Replacements in a minibinder against a Burkholderiaceae lysozyme

Target, a lysozyme from Burkholderiaceae: MSGSNIWGTLIDTVVSRLVDKLADASSDALDKVLDDGTSTAPPAVQTSAPAPVTNVPAASATAAEPASPAWLELVRPLVHHFEQCLLLAYWDAPGKVWTCGWGSTGPDVGEGTAWTQDEADARCDADLIEAARHVDSAVQVPLTPHQKAALVSLVYNVGPGRATQDNRRGRDGIVRLASGQPSTLLRKLNAGDYASAADQFLVWNRAGGTVLRGLVRRRSAERSLFTNGTWDPRA

Starting minibinder, 77 residues: MSLFKEKFEVDMEDLASEEVNKLAAIAKAAAKYLDEVIIELLVKGDDSEQVLKIEARRTKDGGSTVTLYHYDADEEQ

Here is the predicted structure of the unmutated complex.
């Protein structure tokens, strides 16, 4: 339950200060804002239609929807806990990319993109399903649904990685290191050493060479999901 | 030729998309009369502080636009 009333107070404060600013500017401006802004509904944010998605896979709203896979039901709350969701596209300055939803990017996300919550959630699920394809193709041993959910979360956040090639720098990830080797996590897992694989979640806790406390907490939650089938959102 | 700029703090766990959208709508409406409205939300998380900036501006045709920016608080320069 998101029961915080901080937003009511914050919005009331913004409105009060805007009214004061407009009164200082002129009484004519104040009259116009009061006429426009005191309607019984707030003005809708104008949303541009998003740029058409050039290749939405027709996977397939036309078929009867199967029940969601158990691993997806397990991973979704964890990802939603650790990611933030914004329904208007924003410019992510560090990444130099338009971003929307639970951190989604792509040619369909640009200035003016606006999603409903359902659209953001569906896109996050699609991204998790893509991460699961990497898990399925790389893991050679049986996984329970909660083990698969944890690996999918880790691949979603860290990435599958790729080897360095002659014309393209690699990047370390859960499936492949820049060196071309599988990660230690994947190697231990495919050897049947589930306990050592679980501990390897904890090593993926850096950005830019620095250990981040948020990643430490996220990796611990993912390890707990892998090992126990549960995780603590408060840890 | 008026500028409204205010800053607020929000914990990351309290960040709510619906409420950000309401603030953006309010800023957009006010920008028709103030030229520019900026609301900065300092979002406090475990490792770093992020800024979510709502920026609304009057357009030449008498309307307004709103844009959202997201960046690390340390990148103020």
């Amino acid at each position: 339950m998101s029961g915080s009333n901080i937003w009511g107070t914050l919005i009331d404060t913004v409105v009060s200060r805007l009214v004061d600013k407009l009164a200082d500017a002129s009484s004519d401006a104040l009259d116009k804002v009061l006429d426009d802004g005191t309607s019984t509904a707030p003005p809708a944010v104008q949303t541009s239609a998003p740029a058409p998605v050039t290749n939405v896979p027709a996977a397939s709203a036309t078929a009867a929807e199967p029940a969601s896979p158990a691993w997806l039901e397990l991973v979704r709350p964890l990802v939603h806990h650790f990611e933030q969701c914004l329904l208007l596209a924003y410019w992510d300055a560090p990444g130099k990319v338009w971003t929307c939803g639970w951190g989604s990017t792509g040619p369909d996300v640009g200035e003016g993109t606006a999603w409903t919550q359902d659209e953001a959630d569906a896109r996050c699920d699609a991204d998790l399903i893509e991460a699961a394809r990497h898990v399925d193709s790389a893991v050679q041993v049986p996984l329970t649904p909660h083990q698969k959910a944890a690996l999918v979360s880790l691949v979603y956040n860290v990435g599958p990685g790729r080897a360095t090639q002659d014309n393209r720098r690699g990047r370390d990830g859960i499936v492949r290191l820049a060196s071309g080797q599988p990660s230690t996590l994947l190697r231990k897992l495919n050897a049947g050493d589930y306990a050592s694989a679980a501990d390897q979640f904890l090593v993926w806790n850096r950005a830019g060479g620095t250990v981040l406390r948020g990643l430490v907490r996220r990796r611990s939650a993912e390890r707990s999901l892998f090992t126990n089938g549960t995780w603590d959102p408060r840890a | 030729m008026s500028l409204f700029k205010e800053k607020f703090e929000v914990d990351m766990e309290d960040l709510a998309s619906e409420e950000v959208n309401k603030l953006a709508a309010i800023a957009k409406a006010a920008a028709k009369y103030l030229d520019e409205v900026i609301i900065e939300l300092l979002v406090k998380g475990d490792d770093s502080e992020q800024v979510l900036k709502i920026e609304a501006r009057r357009t030449k045709d008498g309307g307004s636009t709103v844009t959202l920016y997201h960046y690390d608080a340390d990148e103020e320069q």

All structures and binding outcomes described here were predicted computationally, and none was measured.

1. The L15F/A29L mutant was predicted to bind the target more tightly than the starting design and became the best design so far. In a binder loop, Leu15 had touched target Trp7 and Gln84, whereas Phe15 kept only Gln84. Binder position 29, in the helix, made no steady target contact as either residue. The contacts did not explain the gain, and neither replacement could be credited alone.

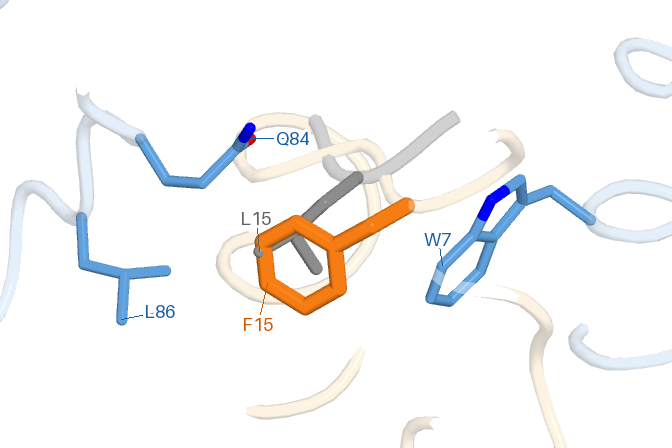
L15F near target Trp7, Gln84 and Leu86, with the old side chain gray, the new one orange and target residues blue. In every panel, a dashed line is a polar contact in that particular model; the description keeps to bonds found in a majority of the models.

2. Introduced into the best design so far, Y71Q produced essentially no change in predicted binding and was not kept. Both tyrosine and glutamine at this site in the binder's fourth strand only grazed target Ala93 and Pro94, suggesting that the ring contributed little.

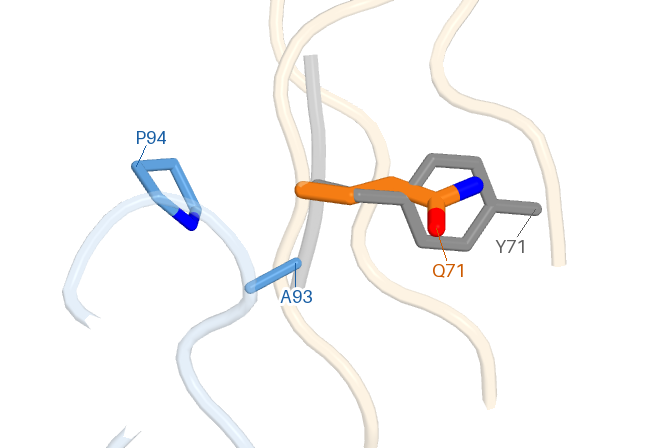
Y71Q beside target Ala93 and Pro94.

3. Under F8I, predicted binding was impaired, and Phe8 stayed. This residue of the binder's first strand had lain against Leu10, Thr13 and Val14 of a target helix. Isoleucine lost Thr13, and contacts elsewhere were both gained and lost. A broad aromatic ring probably covered this largely nonpolar surface better than a shorter, branched side chain.

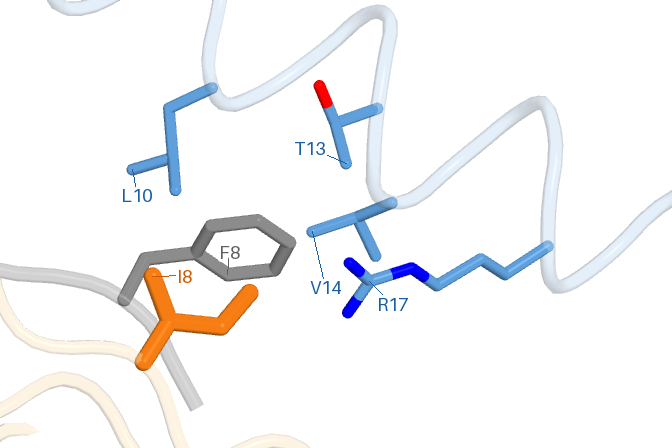
F8I with target Leu10, Thr13, Val14 and Arg17.

4. The L68Q mutant formed a tighter predicted complex than the best design so far and took its place. In the binder's fourth strand, Gln68 preserved the leucine's packing against target Leu88 and Tyr90 and its backbone pairing with target Trp91, while adding a hydrogen bond to the Leu88 backbone. The amide plausibly helped by satisfying an exposed backbone group without giving up packing. Elsewhere, binder Tyr33 gained a hydrogen bond to target Asp36, and binder His70 lost one to target Asp92.

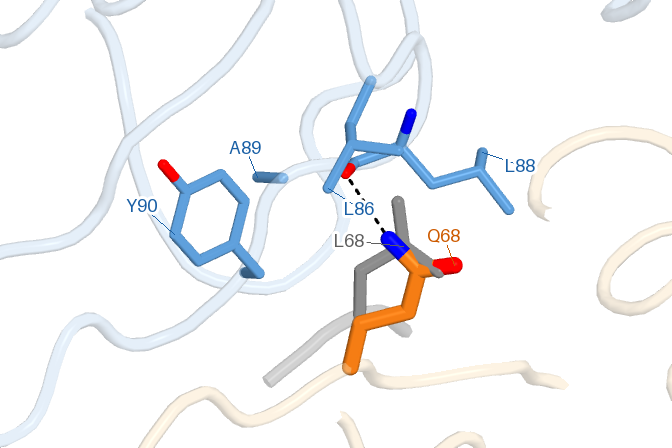
L68Q with target Leu86, Leu88, Ala89 and Tyr90.

5. Placed in the best design so far, L23N caused no appreciable change in computed binding and was not retained. Leu23 in the binder helix had touched target Leu10, Ile11 and Val14, but asparagine reached only Leu10. Contacts along the binder's first strand also shifted, which may have offset the lost nonpolar packing.

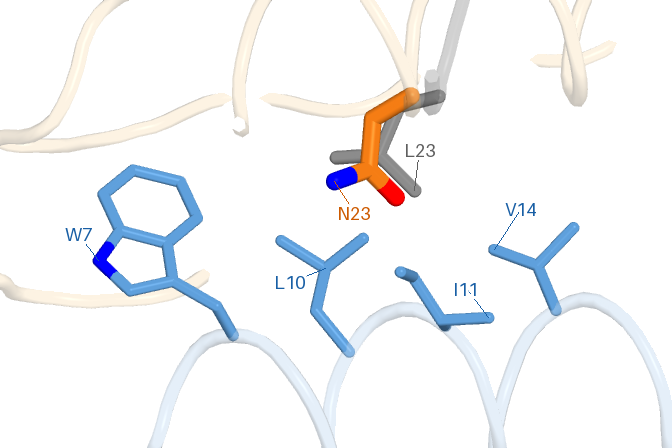
L23N with target Trp7, Leu10, Ile11 and Val14.

6. With A25K and T67S together, predicted binding improved, and both were carried forward. In the binder helix, Ala25 had scarcely reached target Val45, and lysine found no steady partner. In the fourth strand, Ser67 kept the threonine's hydrogen bond to target Glu111 but lost its packing against target Trp98. Binder Ser17 gained contact with target Leu86, while several other contacts disappeared. These changes gave no clear reason for the improvement or for crediting either replacement.

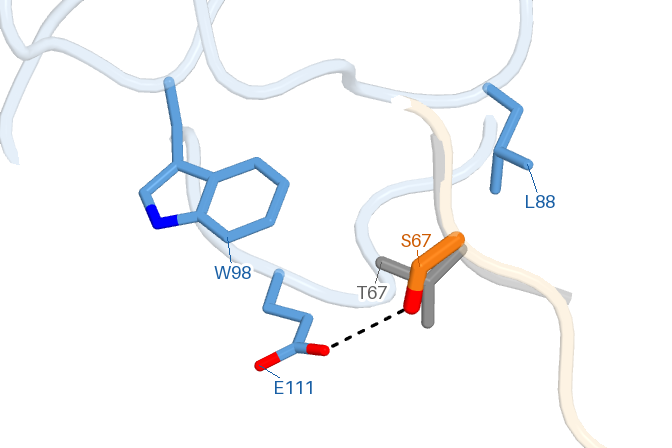
T67S with target Leu88, Trp98 and Glu111.

7. The M12F/L41R mutant was predicted to bind far less tightly than the best design so far and was discarded. Binder Met12, in a loop, had lightly touched target Gln84, and binder Leu41, in the second strand, had rested against target Trp7. The mutant could not be placed reliably on the target, so its contacts were unknown. A charge at a nonpolar site or a rigid ring in the loop could each have been responsible.

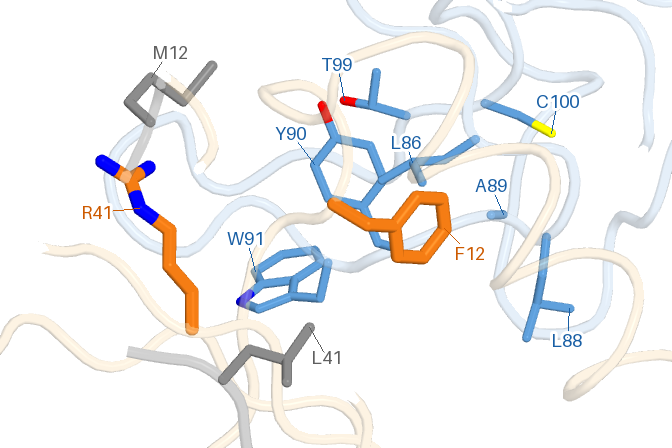
L41R and M12F, laid onto the earlier design's pose, with target Leu86, Leu88, Tyr90 and Trp91 among the residues drawn.

8. Introduced into the best design so far, E19P produced a loss in predicted binding and was not adopted. Glu19, early in the binder helix, had packed against target Trp7 and Ile11, and proline retained only Trp7. Besides having less reach, proline lacks a backbone amide hydrogen and may have disturbed the helix.

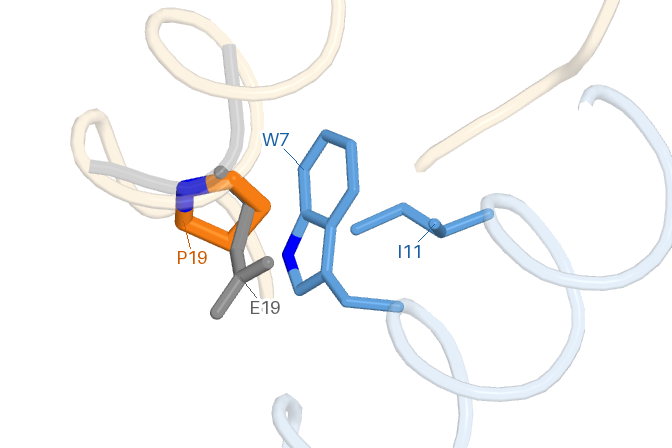
E19P with target Trp7 and Ile11.

9. Under L3T combined with E19P, predicted binding was severely impaired, and neither was kept. Binder Pro19 again lost target Ile11, while Thr3 in the first strand preserved the leucine's backbone hydrogen bond to target Lys21. The drop exceeded that of E19P alone, implicating L3T in this background, although its contacts did not show why.

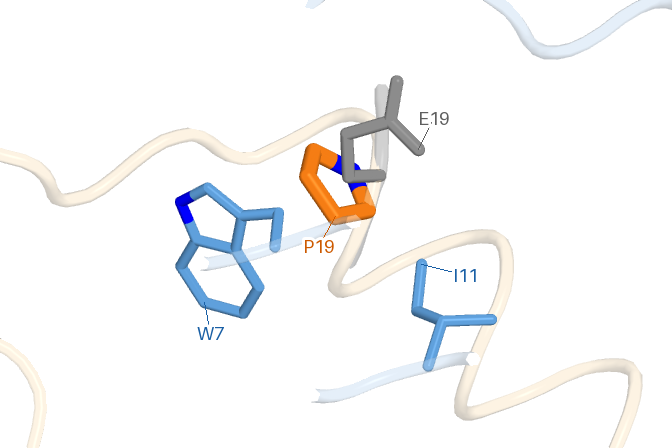
E19P in the double mutant, with target Trp7 and Ile11.

10. The E19D/D46E mutant formed a weaker predicted complex than the best design so far, which stayed unchanged. Binder Asp19 still touched target Trp7 and Ile11. In a binder loop, Glu46 retained the aspartate's packing against target Arg213 and salt bridge with target Arg217, and added a backbone hydrogen bond to Arg213. The contacts thus did not account for the loss. Aspartate's lower helix propensity was one possible cause, but the replacements were not separated.

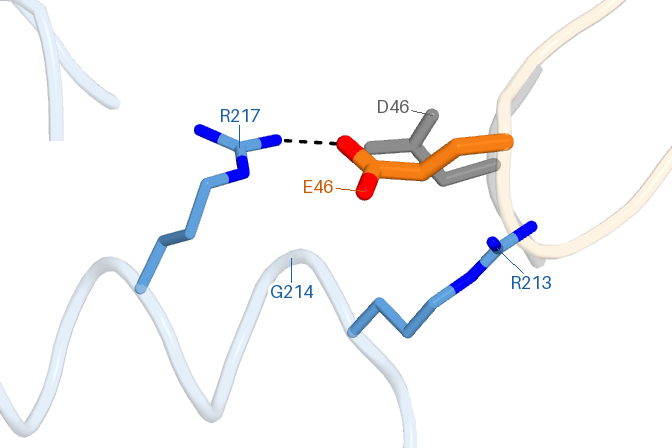
D46E with target Arg213, Gly214 and Arg217.

11. Added to the best design so far, D46L and D47H lowered predicted binding and were dropped. Binder Asp46 had formed the salt bridge with target Arg217, while binder Asp47 had packed against target Leu212 and Arg213 and hydrogen-bonded to the backbone of Arg213 and Gly214. Neither new residue held a steady contact. Removing both carboxylates probably released the loop from this positively charged patch.

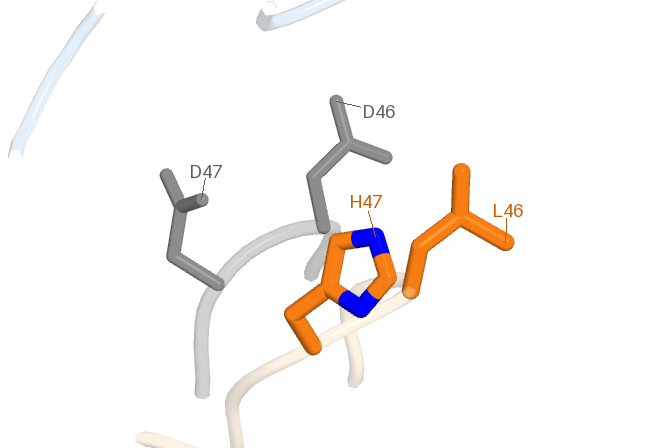
D47H and D46L, with the old binder laid onto the new pose and no target residue close enough to be drawn.

12. With Y69F and H70L, computed binding improved, and this mutant became the best design so far. In the binder's fourth strand, Phe69 kept the tyrosine's contact with target Trp91 and also reached Trp98. Binder Leu70, like histidine, packed against target Tyr90 and paired its backbone with Trp91 and Ala93. Less polar side chains may have suited this aromatic surface, although their separate contributions were unknown.

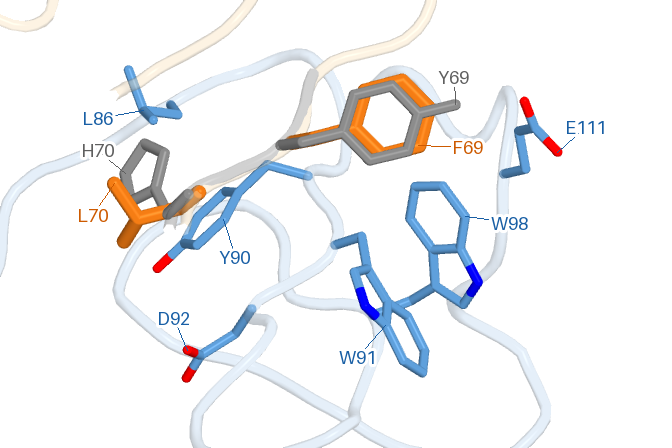
H70L and Y69F with target Leu86, Tyr90, Trp91, Asp92, Trp98 and Glu111.

13. The S17A mutant was predicted to bind more tightly than the best design so far and succeeded it. Near the start of the binder helix, Ser17 had hydrogen-bonded to the backbone of target Cys85 and packed against Cys85 and Leu86. Alanine gave up the bond, kept the packing and added target Gln84. A small, helix-favoring residue seemed to fit against this target loop better than one bearing a hydroxyl.

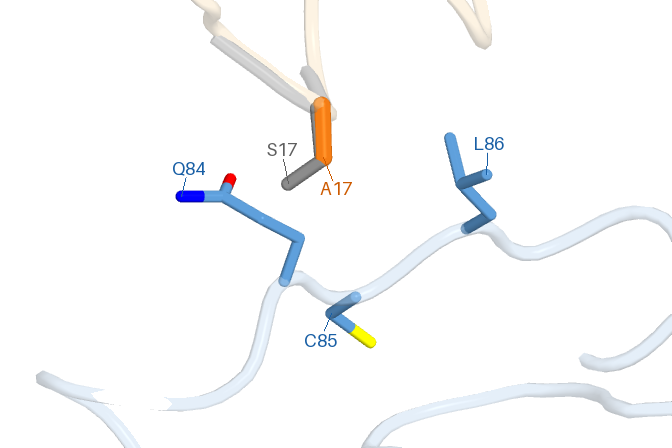
S17A with target Gln84, Cys85 and Leu86.

14. Introduced together, F15I and A17T produced a large loss in predicted binding relative to the best design so far and were rejected. Binder position 15 exchanged target Gln84 for Trp7. Binder Thr17 restored the hydrogen bond to target Cys85 and reached Leu87, but also left Gln84. Meanwhile, binder Asn21 lost its own bond to the Cys85 backbone, and binder Leu23 lost target Leu10. The branched side chains may have shifted the helix, but neither could be blamed alone.

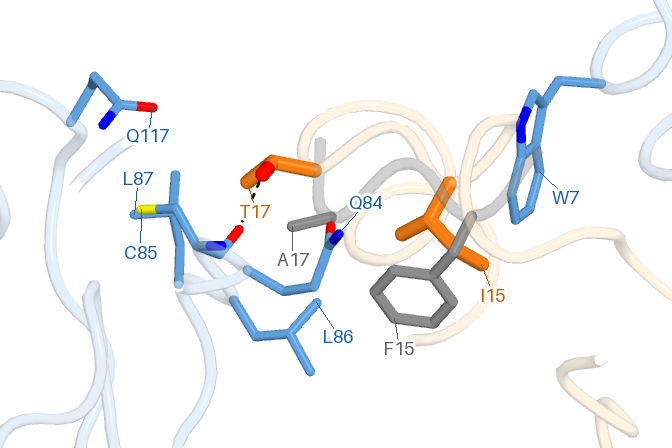
A17T and F15I with target Trp7, Gln84, Cys85, Leu86, Leu87 and Gln117.

15. Under A30V, predicted binding was preserved, and the best design so far kept its alanine. Ala30 in the binder helix had touched target Leu18, and valine also reached Leu22. Nearby binder residues gained contacts too, including a salt bridge from Lys32 to target Asp36. The site apparently had room for more bulk but did not reward it.

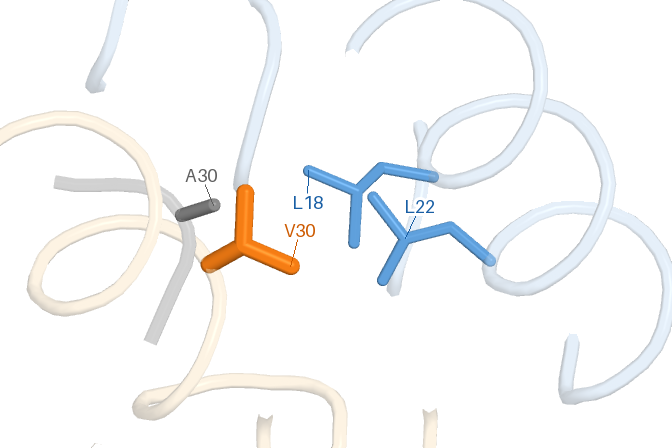
A30V with target Leu18 and Leu22.

16. The I26M mutant was predicted to bind about as tightly as the best design so far and was not taken up. Ile26 in the binder helix had only brushed target Ile11, Val15 and Leu18, whereas methionine packed against Val14 and Val15. Binder Glu19 and Lys22 lost target Ile11, and binder Val37 lost target Leu18, so the gains and losses may have cancelled.

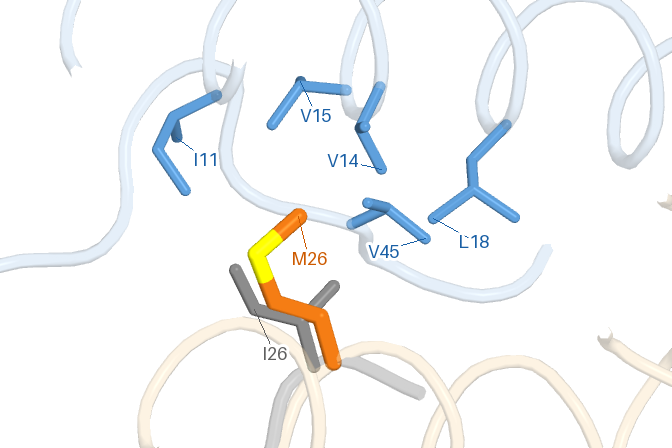
I26M with target Ile11, Val14, Val15, Leu18 and Val45.

The best design overall was mutant 13, which carried L15F, S17A, A25K, A29L, T67S, L68Q, Y69F and H70L. Its interface was modelled with confidence, and it was predicted to bind far better than the starting design.

Final minibinder: MSLFKEKFEVDMEDFAAEEVNKLAKIAKLAAKYLDEVIIELLVKGDDSEQVLKIEARRTKDGGSTVSQFLYDADEEQ

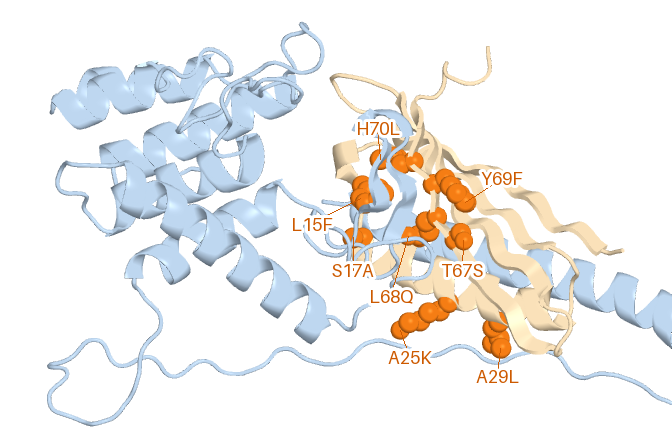
The whole final complex, with the target pale blue, the binder pale orange and side chains that differ from the start shown as orange spheres.

The predictions favored a binder that engaged three regions of this lysozyme. Along the target helix bearing Trp7, Leu10, Val14 and Leu18, they preferred aromatic Phe8 to isoleucine and Glu19 to proline, while tolerating the replacements tried at binder positions 23, 26 and 30. On the target loop and strand from Gln84 to Trp98, they favored a small Ala17 and a paired binder strand with an amide at position 68 to reach the target backbone. Nonpolar Phe69 and Leu70 were favored as a pair against the target's aromatic rings, and the Phe15/Leu29 and Lys25/Ser67 pairs helped for unclear reasons. At target Arg213 and Arg217, the predictions favored keeping the binder's acidic Asp46 and Asp47.

The changes to avoid, by these predictions, were removing both of those acids, placing proline at position 19, especially alongside L3T, and the combinations M12F/L41R, F15I/A17T and E19D/D46E. Additional contacts or hydrogen bonds did not by themselves ensure better predicted binding.